Student: The target is a cysteine-rich CPCC domain-containing protein from a Magnetococcales bacterium.

Target sequence: MQATNNDKPRTHCLVCGFDFGQEVIREDDCPCCGFFMGYFWEDAGLEHIRIGRLHWIEKQKARWDSPAMQPAEWSVDKAWAQVRANVPKKFQ

Starting minibinder: NEEVEEDGDSFMRAMRLLKRIYKESAIARKYYKKIFDLIAKVVDNDKALEKVIPKLEKLLDYVREAEEGKLSDKELEKKIKEIIKEIKKIVENN

Modelled complex:
Amino acid sequence: MQATNNDKPRTHCLVCGFDFGQEVIREDDCPCCGFFMGYFWEDAGLEHIRIGRLHWIEKQKARWDSPAMQPAEWSVDKAWAQVRANVPKKFQ
Amino acid sequence: NEEVEEDGDSFMRAMRLLKRIYKESAIARKYYKKIFDLIAKVVDNDKALEKVIPKLEKLLDYVREAEEGKLSDKELEKKIKEIIKEIKKIVENN
């Protein structure tokens, strides 16, 4: 059953904006950036999210943690576009 | 092939160890943010991270000893604080 818009659960990774297509649970690992979602459940600060994002983009070149799921036309520019589109502005 | 090399990133290896510590001990879980803060300060410093990783492995060993009844909750918490102090020294010296 889908959540309502008024109590909409988080469905995207706060680091990279990957769309899980369903409510994120604490035990999820993001297949895109590779981060454990439990870290951001208990008030992980914006600084930690940004450090993880920058490491992923700059050192790992935005490569997916699960390469089989990576889109064929993937790039650092598309990674930033995904962040801008899907991560709430306050966590960008 | 990059799939063969995916365990090589020191920051992600440290974060996966922290994940296991977080999941395996309610007591250690109380310290995850403090440990994450320290690891994050050396996110791009592979030499520092390679020194931090054994400390996290030792912490996981203590968590498992406590699960076996070999350490009380108080003893485990003391060991966690000692490990955090060691990690702080590594971070501050790099």
């Amino acid at each position: 059953m889908q959540a309502t818009n008024n109590d909409k659960p988080r469905t995207h990774c706060l680091v990279c904006g990957f769309d899980f297509g369903q409510e994120v649970i604490r035990e999820d690992d993001c297949p895109c950036c590779g981060f454990f979602m439990g870290y951001f459940w208990e008030d992980a600060g914006l600084e930690h999210i940004r450090i993880g994002r920058l490491h992923w983009i700059e050192k790992q070149k935005a490569r997916w943690d699960s390469p089989a799921m990576q889109p064929a036309e993937w790039s650092v520019d598309k990674a930033w576009a995904q962040v801008r589109a899907n991560v709430p502005k306050k966590f960008q | 092939n990059e799939e063969v090399e995916e365990d090589g990133d020191s920051f992600m290896r440290a974060m996966r160890l922290l994940k296991r510590i977080y999941k395996e001990s309610a007591i250690a879980r109380k310290y995850y943010k403090k440990i994450f803060d320290l690891i994050a300060k050396v996110v791009d410093n592979d030499k520092a991270l390679e020194k931090v990783i054994p400390k996290l492995e030792k912490l996981l060993d203590y968590v498992r000893e406590a699960e076996e009844g070999k350490l009380s909750d108080k003893e485990l918490e003391k060991k966690i604080k000692e490990i955090i102090k060691e990690i702080k020294k590594i971070v501050e010296n790099n």

Tutor: Every structure and outcome here is a computed prediction, not an assay result.

Student: The first mutant has Glu2Asp and Phe36Tyr. Binder Glu2 has no steady contact, but binder Phe36 rests against target Tyr39 and His48. I'm worried this might wreck binding. Should I be?

Tutor: No, predicted binding is about the same, so the starting design remains our template. Asp2 stays unengaged. Tyr36 trades target Tyr39 for Phe40 and hydrogen-bonds to the backbone of target His48. The site seems to tolerate a hydroxyl without rewarding it.

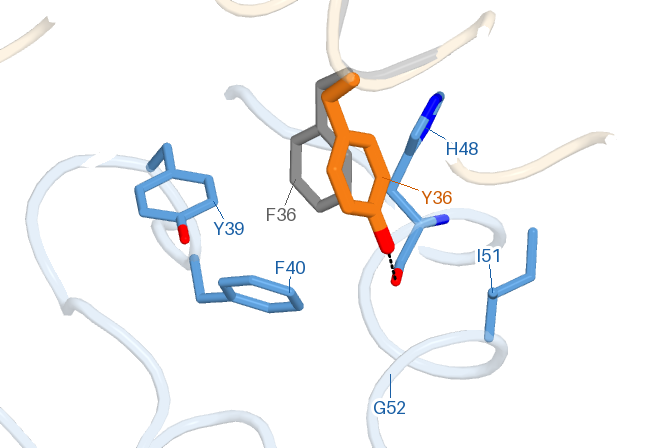
Phe36Tyr near target Tyr39, Phe40 and His48, with the old side chain gray, the new one orange and target residues blue. Here and below, any dashes link polar atoms that lie close in one sampled model; a bond that most other predictions lack is treated as absent in the text.

Student: Binder Phe11 lies against target Phe35 and His55, and binder Met15 against target Tyr39. Which direction does binding move with Phe11His and Met15Ile?

Tutor: Sharply downward, by prediction. No reliable bound arrangement emerges. A more polar ring and a stiff, branched side chain may both suit this aromatic surface poorly.

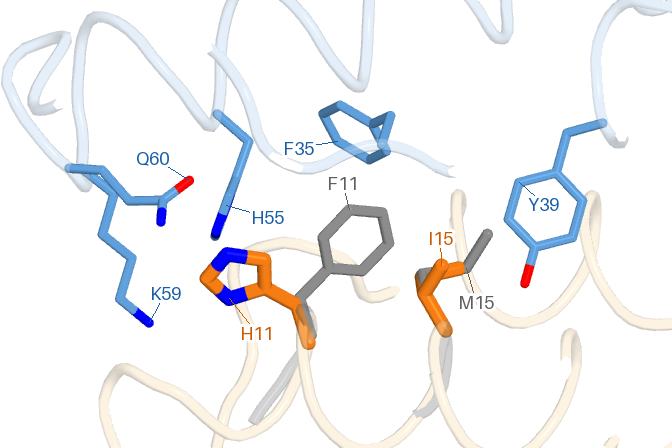
Phe11His and Met15Ile, overlaid on the earlier design's pose, near target Phe35, Tyr39 and His55.

Student: Binder Leu18 touches target Tyr39, as does binder Phe36, which also meets target His48. Where does Leu18Val with Phe36His land relative to the template?

Tutor: Below it in the predictions. Both new residues keep the same partners, so contacts alone don't explain the drop. Shorter valine and more polar histidine may bury less greasy surface.

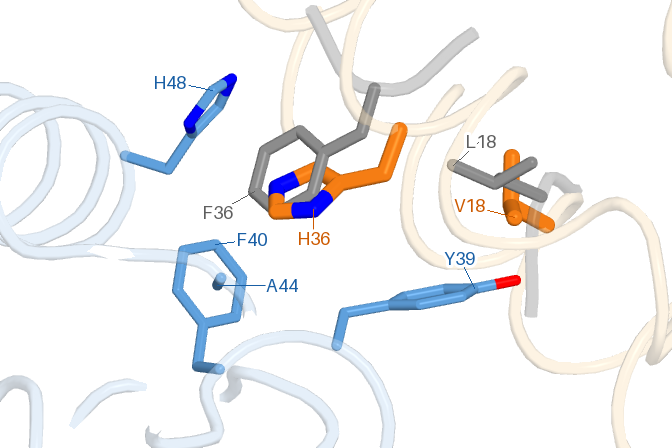
Phe36His and Leu18Val near target Tyr39 and His48.

Student: Binder Phe11 covers target Phe35 and His55, and binder Asp37 hydrogen-bonds to target His48. Do Phe11Ser and Asp37Leu improve recognition?

Tutor: No, predicted recognition is far worse. Ser11 hydrogen-bonds to target His55, while Leu37 only grazes target Ile51. The binder shifts, and its Met12 leaves target Gly34 and Phe35. New polar contacts apparently can't replace the lost packing and the bond to His48.

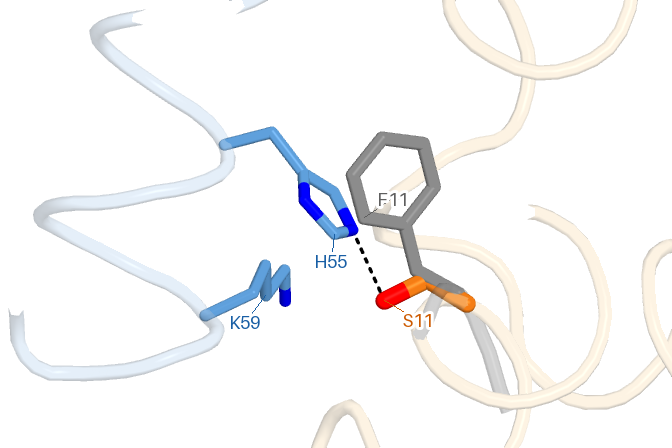
Phe11Ser near target His55 and Lys59, with the old binder overlaid on the new pose.

Student: Binder Met15 and Phe36 both lean on target Tyr39, the latter also on His48. True or false: Met15Arg with Phe36His binds less tightly than the template.

Tutor: True, far less tightly by prediction, with no convincing placement on the target. Burying a charge beside target Tyr39 could be costly, though histidine may contribute too.

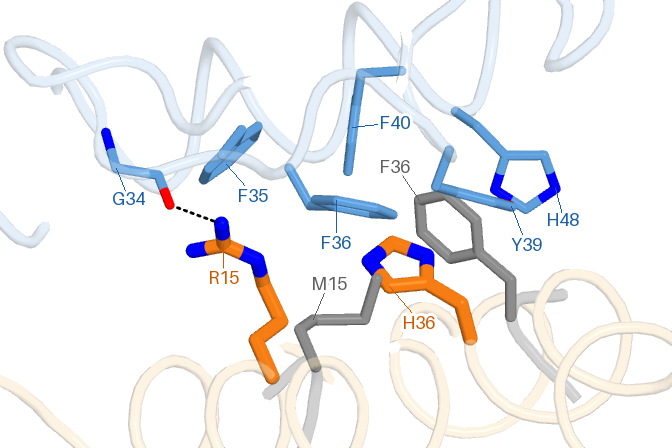
Met15Arg and Phe36His near target Phe35, Tyr39 and His48.

Student: Binder Met12 touches target Gly34, Phe35 and Gln60, while binder Tyr22 and Lys23 flank target Phe36. I'm worried about Met12Ser, Tyr22His and Lys23Ile. Should I be?

Tutor: Yes, binding is predicted to worsen greatly, and the pose is too uncertain to read. Serine and histidine probably offer less nonpolar cover for the target's two phenylalanines, but the three mutations can't be separated.

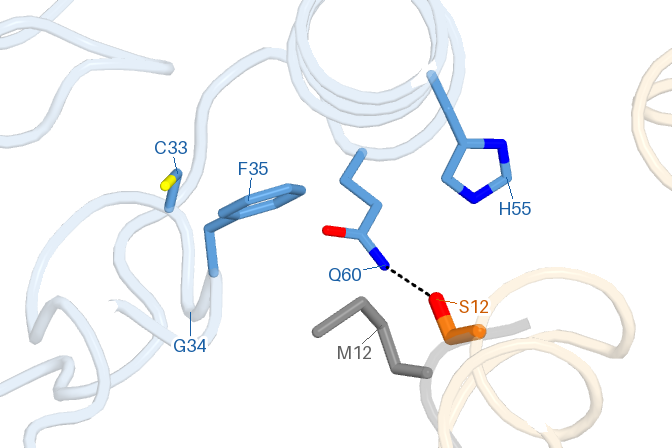
Met12Ser near target Gly34, Phe35 and Gln60.

Student: Binder Lys23 touches target Phe36, binder Lys33 brushes target Asp43, and binder Phe36 meets target Tyr39 and His48. Which way does binding move with Lys23Leu, Lys33Arg and Phe36Leu?

Tutor: Upward, in the prediction, and this becomes the template. Leu23 keeps contact with target Phe36. Arg33 hydrogen-bonds to the backbone of target Asp43 and touches Ala44, while Leu36 sits against target Ala44 and His48. Arginine's reach and the leucines' nonpolar surfaces may all help.

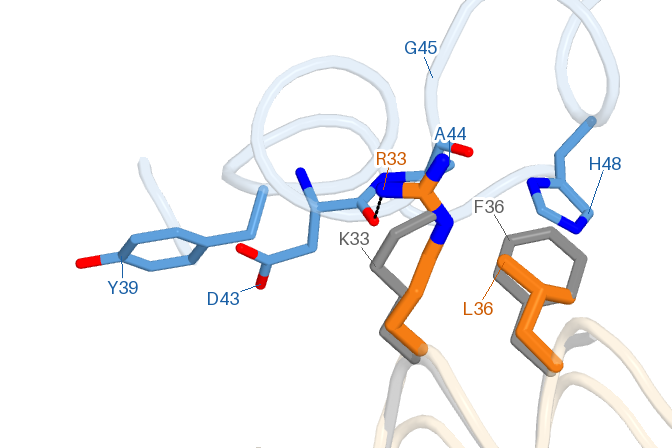
Lys33Arg and Phe36Leu near target Asp43, Ala44 and His48.

Student: Binder Met12 now touches target Gly34 and Phe35, binder Tyr32 meets target Asp43, and binder Arg33 holds that aspartate's backbone. Where do Met12Gln, Tyr32Leu and Arg33Val land us?

Tutor: Far below the template in predicted binding. Gln12 leaves its old partners to hydrogen-bond with target Gln60, Leu32 has no lasting contact, and Val33 scarcely reaches target Ala44. Losing contacts on two helices at once probably outweighs the new bond.

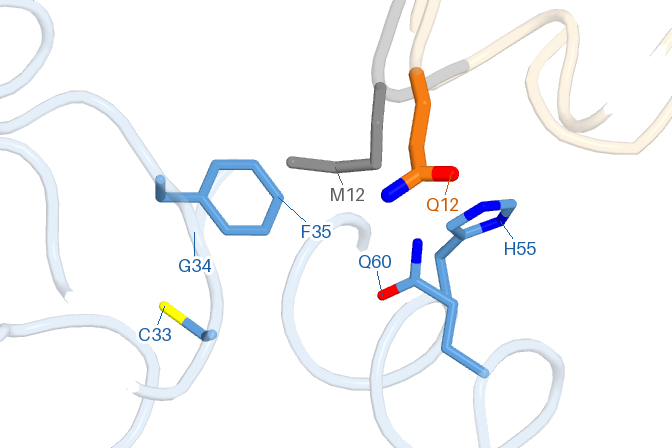
Met12Gln near target Gly34, Phe35 and Gln60.

Student: Binder Tyr22 contacts target Phe36 and Tyr39, binder Arg29 has no steady partner, and binder Val43 sits on target Ile51 and His55. Do Tyr22Trp, Arg29Leu and Val43Met improve recognition?

Tutor: No, it is predicted to worsen greatly. Trp22 adds target Arg26 and Gly38, Leu29 stays unengaged, and Met43 keeps valine's partners. Binder Leu23 loses target Phe36, which might reflect crowding, but the contacts don't explain so large a fall.

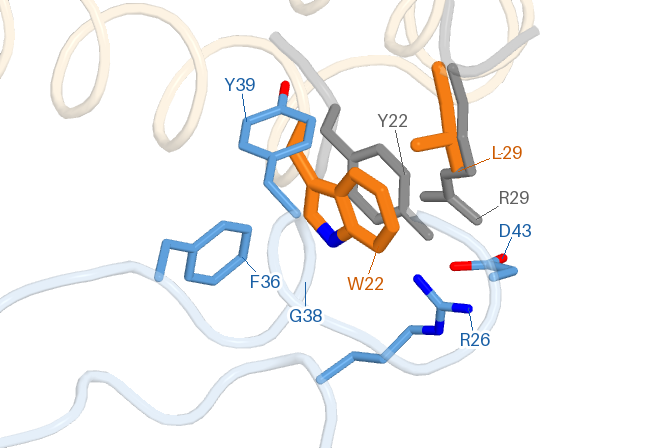
Tyr22Trp and Arg29Leu near target Arg26, Phe36 and Tyr39.

Student: Binder Phe11 still meets target Phe35 and His55, and binder Asp37 bonds to target His48. True or false: Phe11His with Asp37Tyr binds less tightly than the template.

Tutor: True, with a large predicted loss. His11 keeps both partners, but Tyr37 touches target His48 without the hydrogen bond, and binder Arg33 loses its bond to target Asp43. Lost bonds and a less hydrophobic ring could both matter.

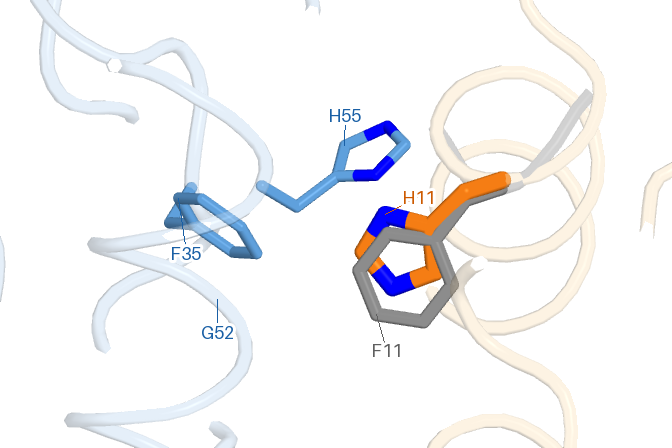
Phe11His near target Phe35 and His55.

Student: Binder Phe11 and Met12 share target Phe35, also touching target His55 and Gly34 respectively. I'm worried Phe11Ala with Met12Phe might wreck binding. Should I be?

Tutor: Yes, predicted binding worsens, though less than in the other Phe11 mutants. Ala11 keeps only target His55, while Phe12 spans target Gly34, Phe35, His55 and Gln60. The new ring may partly stand in for the old one.

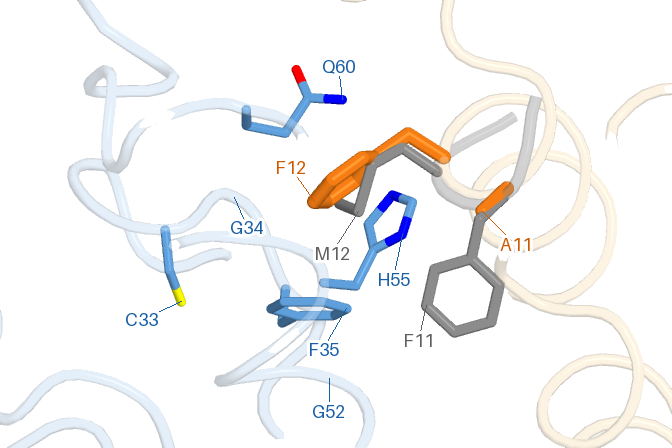
Met12Phe and Phe11Ala near target Gly34, Phe35, His55 and Gln60.

Student: Binder Tyr22 meets target Phe36 and Tyr39, binder Arg33 meets target Asp43 and Ala44, and binder Asp46 pairs with target Lys59. Which direction with Tyr22Lys, Arg33His and Asp46Lys?

Tutor: Downward, as modelled. Lys22 gains a salt bridge to target Asp43 but leaves target Phe36. His33 touches that aspartate without the backbone bond, and Lys46 has no partner. One new ion pair apparently doesn't repay those losses.

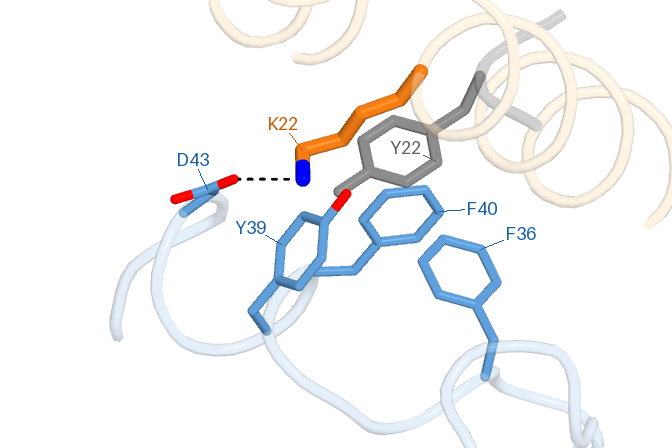
Tyr22Lys near target Phe36, Tyr39 and Asp43.

Student: Binder Phe11 rests on target Phe35 and His55. Binder Lys19 lies along target Phe36 and forms a salt bridge with Asp29. Where does Phe11Leu with Lys19Tyr land?

Tutor: Far below the template, with no trustworthy predicted pose. Tyrosine can't supply the charge that target Asp29 pairs with, and leucine lacks a flat aromatic face. Either could be responsible.

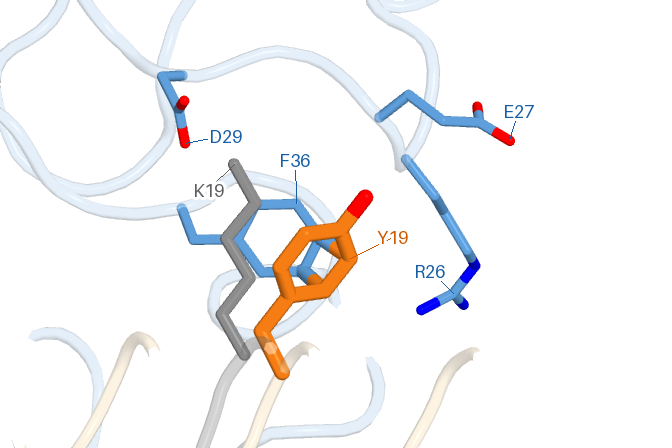
Lys19Tyr near target Asp29 and Phe36.

Student: Binder Glu6 has no steady contact, and binder Ala40 just skims target His48 and Ile51. Do Glu6Arg and Ala40Tyr improve recognition?

Tutor: Yes, predicted recognition improves, and both enter the template. Tyr40 lies against target His48 and Ile51 and hydrogen-bonds to the His48 backbone, plausibly filling space that alanine leaves empty. Arg6 finds no partner, though its charge could act indirectly.

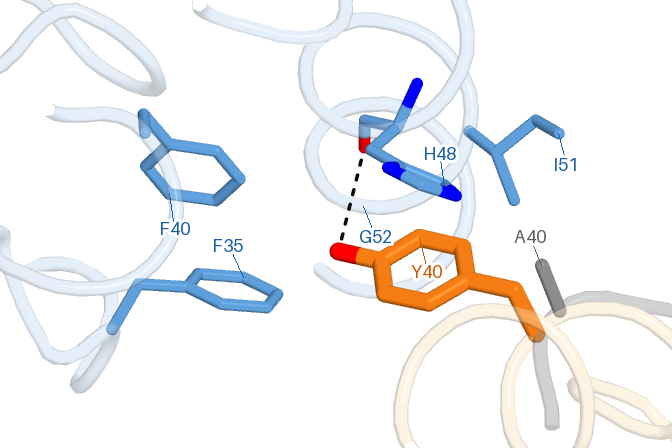
Ala40Tyr near target His48 and Ile51.

Student: Binder Met15 now contacts target Phe35 and Tyr39, binder Arg29 sits near the like-charged target Arg26, and binder Val43 covers target Ile51 and His55. True or false: Met15Ala, Arg29Lys and Val43Ala together bind less tightly.

Tutor: True, much less tightly by prediction. Ala15 hardly reaches target Tyr39, Ala43 only brushes its partners, and Lys29 is unengaged. Binder Tyr40 and Asp44 also lose their hydrogen bonds to the target. The alanines probably leave gaps in both patches.

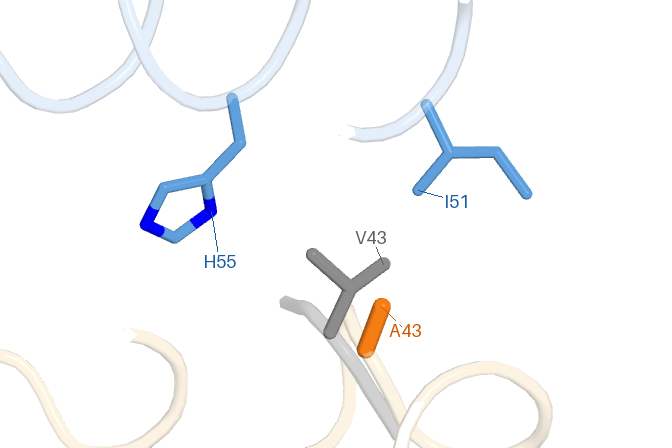
Val43Ala near target Ile51 and His55.

Student: Binder Asp7 has no steady contact, and binder Tyr32 now leans on target Tyr39. I'm worried about Asp7Thr and Tyr32Ile. Should I be?

Tutor: No, they are predicted to enhance binding, and both are kept. Thr7 stays unengaged. Ile32 touches target Tyr39 and Asp43, and binder Arg33 gains target His48. Isoleucine's shape may let this helix settle more snugly, although its effect isn't isolated.

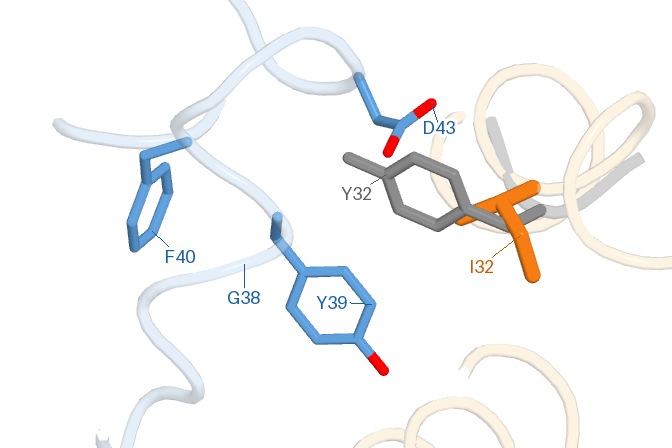
Tyr32Ile near target Tyr39 and Asp43.

Student: Which design is best overall?

Tutor: That last mutant, predicted to bind far better than the start, with a confidently modelled interface. It carries Glu6Arg, Asp7Thr, Lys23Leu, Tyr32Ile, Lys33Arg, Phe36Leu and Ala40Tyr.

Final sequence: NEEVERTGDSFMRAMRLLKRIYLESAIARKYIRKILDLIYKVVDNDKALEKVIPKLEKLLDYVREAEEGKLSDKELEKKIKEIIKEIKKIVENN

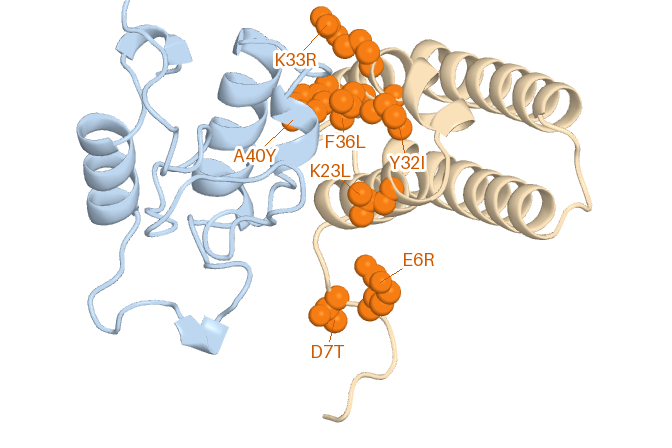
The final complex, with the target pale blue, the binder pale orange and side chains that differ from the start as orange spheres.

Student: So what does this target want from a binder?

Tutor: The predictions favor broad nonpolar cover of its aromatic residues. Binder Phe11, Met12 and Met15 cover target Phe35, and binder Tyr22 and Leu23 cover target Phe36. Binder Met15, Leu18, Ile32 and Leu36 surround target Tyr39. Along the target's His48, Ile51 and His55, they favor a large ring like binder Tyr40 and a compact hydrophobe like binder Val43.

Around that core, they favor matched polar partners: binder Lys19 with target Asp29, binder Arg33 with the target Asp43 backbone, binder Asp37 with target His48, and binder Asp46 with target Lys59.

They disfavor shrinking the core side chains, making them polar, or breaking those pairings, and extra bulk alone is no guarantee. Because the mutations come in groups, each position's preference remains an inference.